Nanobody variants against yeast ribosomal protein uS19

The target is small ribosomal subunit protein uS19 from Saccharomyces cerevisiae.

Target sequence: SQAVNAKKRVFKTHSYRGVDLEKLLEMSTEDFVKLAPARVRRRFARGMTSKPAGFMKKLRAAKLAAPENEKPAPVRTHMRNMIIVPEMIGSVVGIYNGKAFNQVEIRPEMLGHYLGEFSITYTPVRHGRAGATTSRFIPLK

Starting nanobody, numbered sequentially rather than by an antibody scheme: QLQLVESGGGLVQAGGSMRLSCAASRNIRYDMMGWHRQAPGKQRELVAKIFGGLKDYADSVKGRFTISRDNTKNTVYLQMNSLKVEDTAVYYCAARSLSTNENYWGQGTQVTVSS

All structures and binding effects here are model predictions, and experiments might show something different.

Round 1 makes the swaps Y30L in CDR1 and L54F in CDR2, and the variant ranks lower than the starting design. In that design, binder Y30 lies against target L25, M27 and E87 and hydrogen bonds to the backbone of M27 and T29, while binder L54 rests on target R60 and A61. Leucine has neither the ring nor the hydroxyl of tyrosine, and phenylalanine needs more room than leucine. Either could matter, but the variant cannot be placed reliably on the target, so its contacts are unknown. The starting design remains the template, the best design so far and the base for the next swaps.

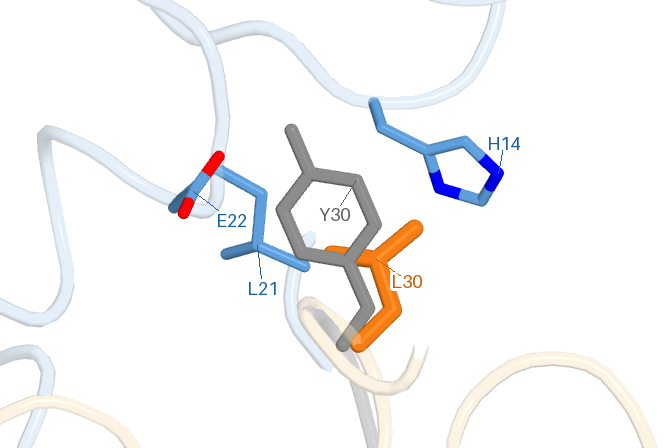
Y30L near target H14, L21 and E22, with the old binder laid onto the new pose, the old side chain in gray, the new one in orange and target residues in blue. Only one of the repeated predictions is pictured each time, with dashes for its possible hydrogen bonds; the text goes by what most predictions agree on, which may be fewer bonds.

Round 2 pairs K55R in CDR2 with L98Y in CDR3 and is predicted to weaken binding. In the template, binder K55 only grazes target L64, and binder L98 leans on target K63. Arginine keeps the positive charge, whereas tyrosine puts a larger, polar-tipped ring in place of an aliphatic side chain. The new pose is too uncertain to show which matters, and neither swap is kept.

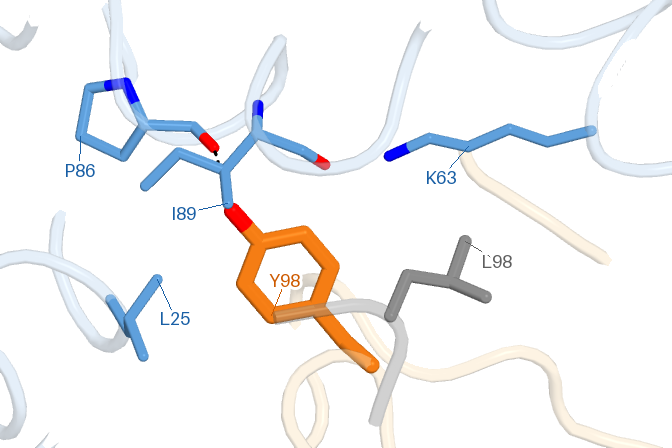
L98Y with target L25, K63, P86 and I89.

With R29Q in CDR1 and L98E, round 3 underperforms in silico. Binder R29 hydrogen bonds to the backbone of target E26 and lies along M27 and S28, an arrangement that the shorter, neutral glutamine may not reproduce. Glutamate at 98 could in principle pair with target K63, but it also brings a charge to a spot that held a hydrophobic residue. No dependable pose emerges to test either idea.

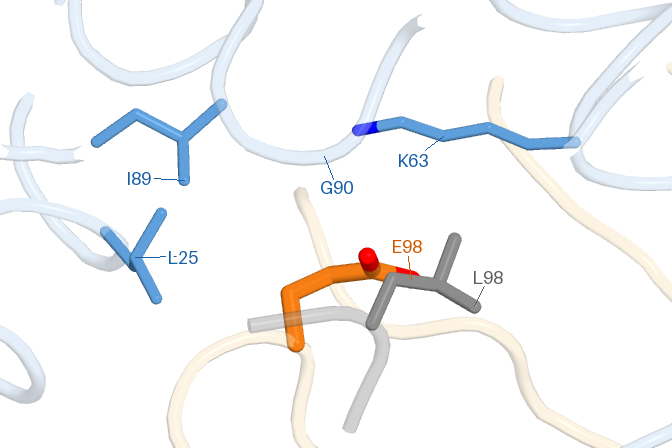
L98E with target L25, K63, I89 and G90.

Round 4 tries F51W in CDR2 and R96N in CDR3, a combination computed to be unfavorable. Binder F51 sits against target R60 and K63, and binder R96 is at the fringe of target E68, N69 and E70. Tryptophan may be too bulky for the first site, and asparagine gives up a positive charge near an acidic loop. Both readings are inferences from the template, since the variant's position is unresolved.

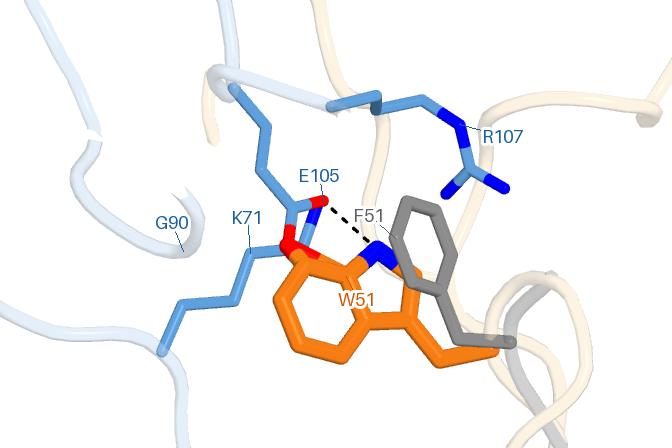
F51W, with the old binder overlaid on the new pose, near target K71, G90, E105 and R107.

R29L and L98F come together in round 5 and are predicted to impair binding. A leucine side chain at 29 cannot hydrogen bond to the backbone of target E26, and phenylalanine at 98 changes the shape presented to target K63. Without a trustworthy pose, the effects of the two swaps cannot be told apart.

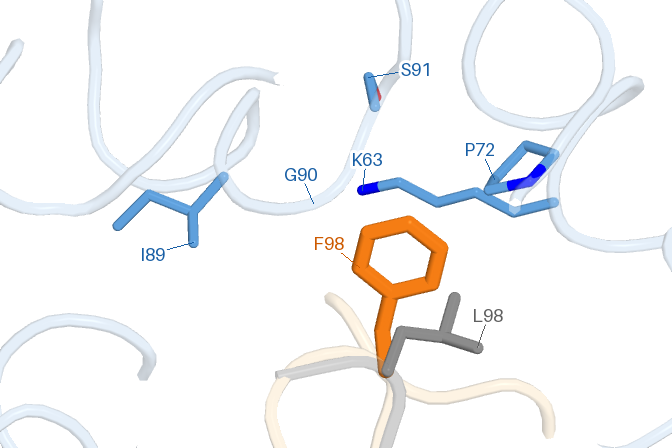
L98F among target K63, P72, I89, G90 and S91.

Round 6 introduces K49I and G52W, both in CDR2, and ranks lower. Binder K49 touches target L64 and hydrogen bonds to its backbone. Isoleucine might preserve the nonpolar contact, but it has no side-chain donor for the bond. Binder G52 only brushes target R60, and tryptophan there adds much bulk while restricting the backbone. Where this variant sits on the target is unclear.

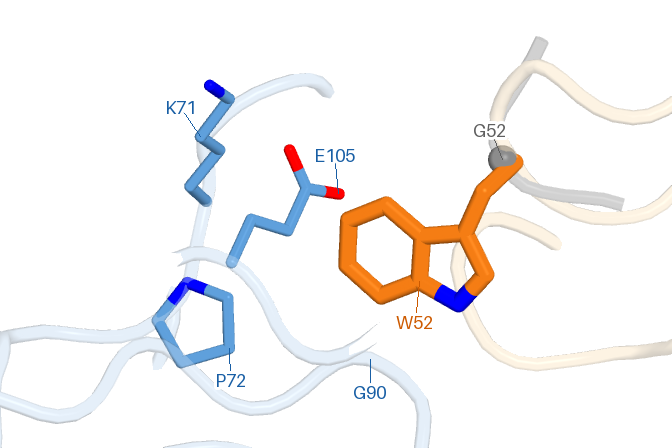
G52W, with the old binder superimposed on the new pose, near target K71, P72, G90 and E105.

In round 7, G52M with L98F is computed to be unfavorable. Both swaps enlarge a binder residue, one beside target R60 and the other against target K63. Crowding is possible, but the modelled complex is too uncertain for contacts to explain the result. The template is still the starting design.

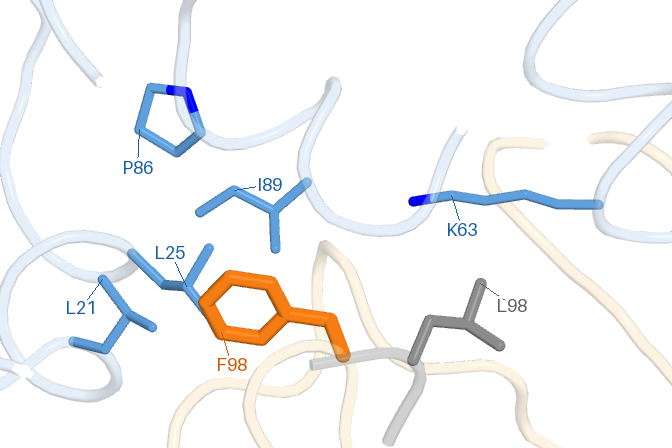
L98F with target L21, L25, K63, P86 and I89.

Round 8 makes the CDR2 swaps F51M and K55I, which are predicted to improve binding. Where binder F51 met target R60 and K63, M51 meets only K63, and I55 stays as marginal to target L64 as the lysine was. The gains appear in CDR3: binder L98 reaches target L25, binder E102 contacts target K8, and binder N103 forms a backbone hydrogen bond to target E68. A flexible methionine may let the nanobody settle differently, or losing a lysine may help near the basic R60 and K63 of the target. Neither swap is tested alone, and both go into the new template.

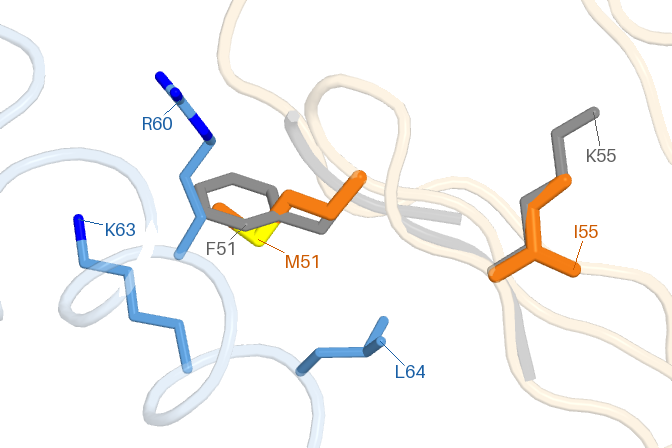
F51M and K55I with target R60, K63 and L64.

Round 9 combines G52M with E102R in CDR3 and underperforms the new template in silico. Binder M52 gains contact with target R60 and E87, but the salt bridge from binder E102 to target K8 disappears, and R102 puts a positive charge close to target R9. Elsewhere, binder Y30 and M51 add contacts, while binder R29 loses target M27, L98 loses target L25, and R96 loses its hydrogen bond to the backbone of target A66. Charge reversal beside this basic stretch of the target is a plausible cause, although the methionine may contribute.

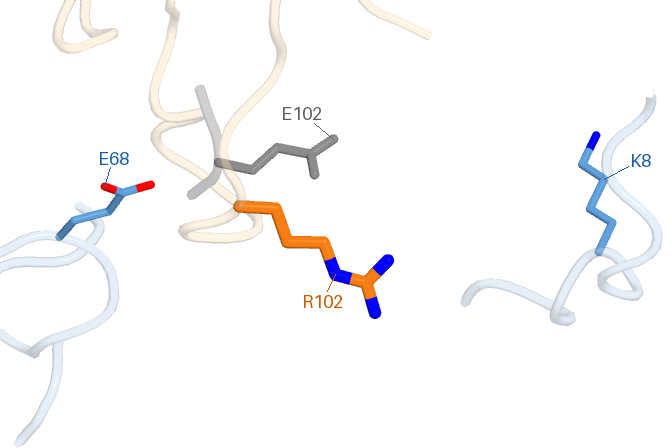
E102R with target K8 and E68.

R29L and the CDR2 swap D56E, in round 10, rank far lower than the template. Leucine again removes the arginine that bonds to the backbone of target E26 and lies along M27 and S28. Binder D56 has only a glancing contact with target L64, and glutamate keeps its charge while adding length. The swap at 29 is the more drastic chemically, but no reliable pose is available to assign the loss.

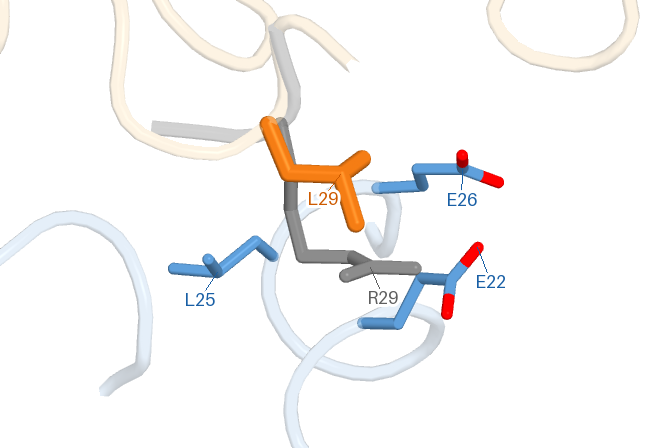
R29L, with the old binder laid onto the new pose, near target E22, L25 and E26.

Round 11 tests M51Y and G53E in CDR2, and the pair is predicted to weaken binding. The local contacts do not explain this. Binder Y51 lies against target R60 and K63 and hydrogen bonds to K63, and binder E53 forms a salt bridge with target R60 where glycine had no steady partner. Farther away, binder Y30 gains target P86, S99 replaces L98 against target L25, the hydrogen bond from binder R96 moves from the backbone of target A66 to that of E68, and binder R29 loses target M27. These shifts, or the loss of glycine's flexibility, may cost more than the new polar contacts return. The round 8 template stays.

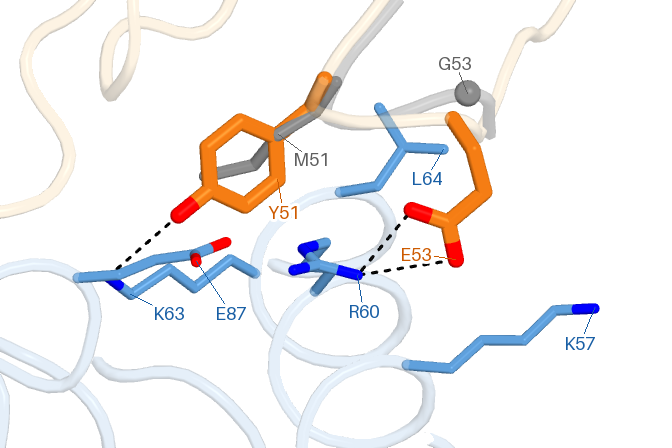
M51Y and G53E with target K57, R60, K63, L64 and E87.

Round 12 swaps neighbors in CDR3, L98F and S99A, and is predicted to strengthen binding. Binder L98 touched target L25 and K63, whereas F98 keeps L25, extends to P86 and E87, and makes a backbone hydrogen bond to K63. Binder S99 only skimmed target V10, F11 and L25, whereas A99 nestles against L25 and I89 and makes a backbone hydrogen bond to target R9. Among other shifts, binder N27 gains a hydrogen bond to target E26 and binder Y30 leaves target L25. The ring and the methyl group appear to suit this largely nonpolar patch. L98F was also part of the lower-ranked variants of rounds 5 and 7, so its value may depend on its partner swap or on the template. Both swaps are carried forward.

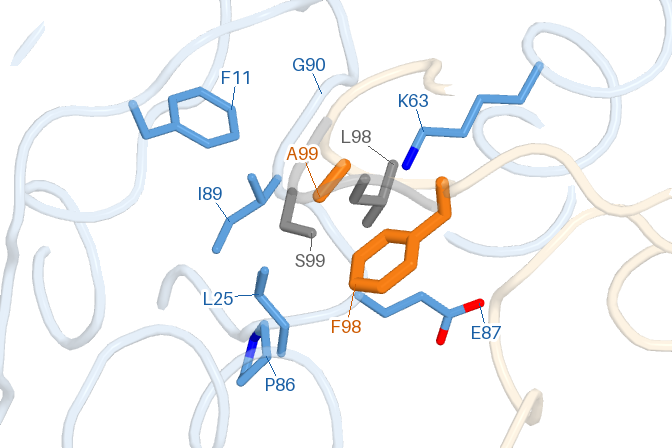
L98F and S99A with target F11, L25, K63, P86, E87, I89 and G90.

In round 13, R29Y with F98A is computed to be strongly unfavorable. Binder Y29 retains contact with target M27 and S28 but lacks arginine's hydrogen bond to the E26 backbone. Binder A98 gives up the ring's contacts with target L25, P86 and E87 and scarcely reaches K63, I89 and G90. Binder N27 also loses its bond to target E26, M51 loses target L64, and A99 loses target I89, although binder Y30 picks up contacts. An underfilled hydrophobic patch together with a looser CDR1 could account for so large a drop, and the template is unchanged.

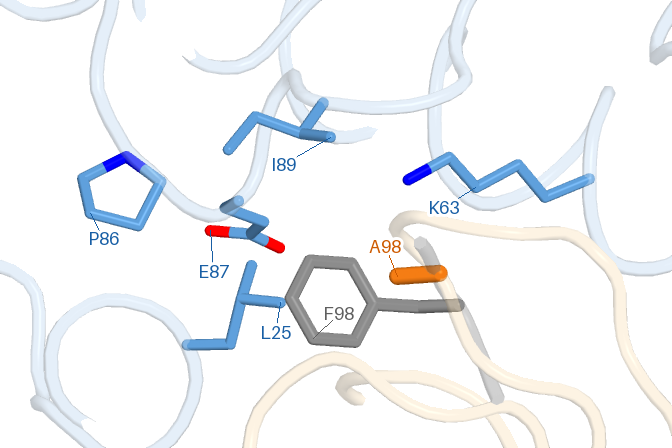
F98A with target L25, K63, P86, E87 and I89.

Round 14 brings G52T in CDR2 and T100W in CDR3, and the variant outperforms the template in silico. Binder T52 rests on target R60 and makes a backbone hydrogen bond to it, where glycine made little contact. Binder T100 had a backbone-to-backbone bond with target R9 and touched F11, and W100 trades these for target L21, E22 and L25, a helical surface whose leucines seem well suited to a broad indole ring. Binder Y30 gains target L25 and P86, and binder F98 moves from target L25 to K63, while target E26 loses its contact with binder R26 and its hydrogen bond from binder N27. Compact threonine may fit at 52 better than methionine or tryptophan, but its share of the gain is not isolated. This variant becomes the template.

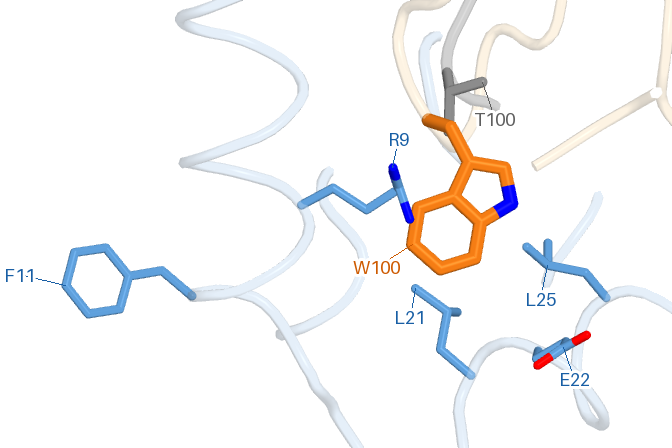
T100W with target R9, F11, L21, E22 and L25.

Round 15 places R29Y and M32R in CDR1 and ranks lower. Binder R32 keeps methionine's contact with target L64 and adds hydrogen bonds to the backbone of target K63, L64 and A66, plus a salt bridge with E68. Binder Y29 lies along target E26, M27 and S28 but again lacks the hydrogen bond to the E26 backbone. Binder R26 and Y30 gain contacts too, so the contacts alone do not account for the result. The lost arginine at 29 may outweigh these gains, or partly burying a charge at 32 may be costly. Neither swap is kept.

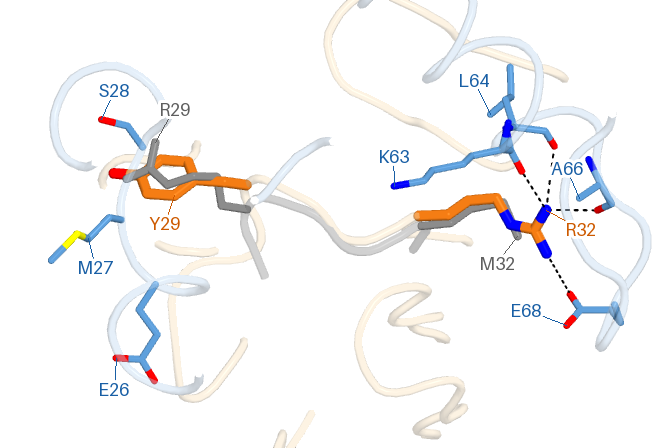
M32R and R29Y with target E26, M27, S28, K63, L64, A66 and E68.

The best design overall is the round 14 template, which carries F51M, G52T, K55I, L98F, S99A and T100W. It ranks far higher than the start, and its interface is predicted with confidence.

Final sequence: QLQLVESGGGLVQAGGSMRLSCAASRNIRYDMMGWHRQAPGKQRELVAKIMTGLIDYADSVKGRFTISRDNTKNTVYLQMNSLKVEDTAVYYCAARSFAWNENYWGQGTQVTVSS

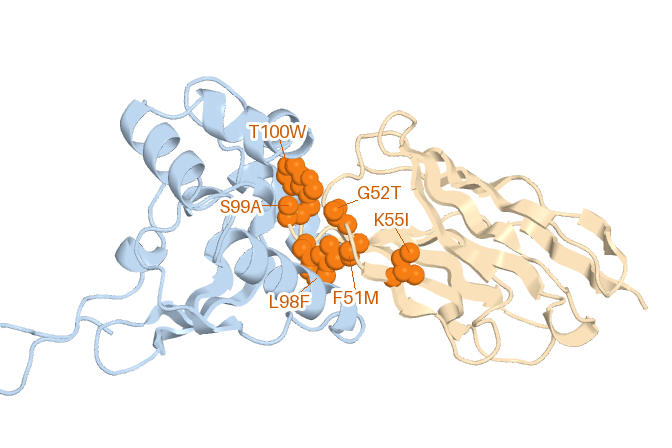
The whole final complex, with the target in pale blue, the binder in pale orange and the side chains that differ from the start as orange spheres.

Against this target, the predictions favor a hydrophobic stretch of CDR3 flanked by polar residues. In the final complex, aromatic F98 meets target K63 and P72, small A99 fits against target L25 and I89, and broad W100 covers target L21, E22 and L25. Around them, binder R96 hydrogen bonds to the backbone of target P67 and E70, acidic E102 forms a salt bridge with target R9, and binder N103 hydrogen bonds to target N69.

In CDR1, they favor keeping R29 and Y30, which combine close packing with hydrogen bonds to the target backbone at E26, M27 and T29. Binder N27 and M32 support them, against target E26 and L64 respectively. Every variant that replaces R29 ranks lower, though always alongside another swap. In CDR2, the preferred set is the moderately sized M51, T52 and L54 along the target helix from R60 to L64, with binder K49 bonding to the backbone of target L64.

The predictions argue against tryptophan or tyrosine at binder position 51, long or bulky side chains at 52, alanine or a polar side chain at 98, and a positive charge at 102, with the caution that each was tested only as part of a pair. Added salt bridges do not by themselves lift a design. The favored variants extend nonpolar contact around target L25 while keeping the hydrogen bonds from CDR1 to the target backbone.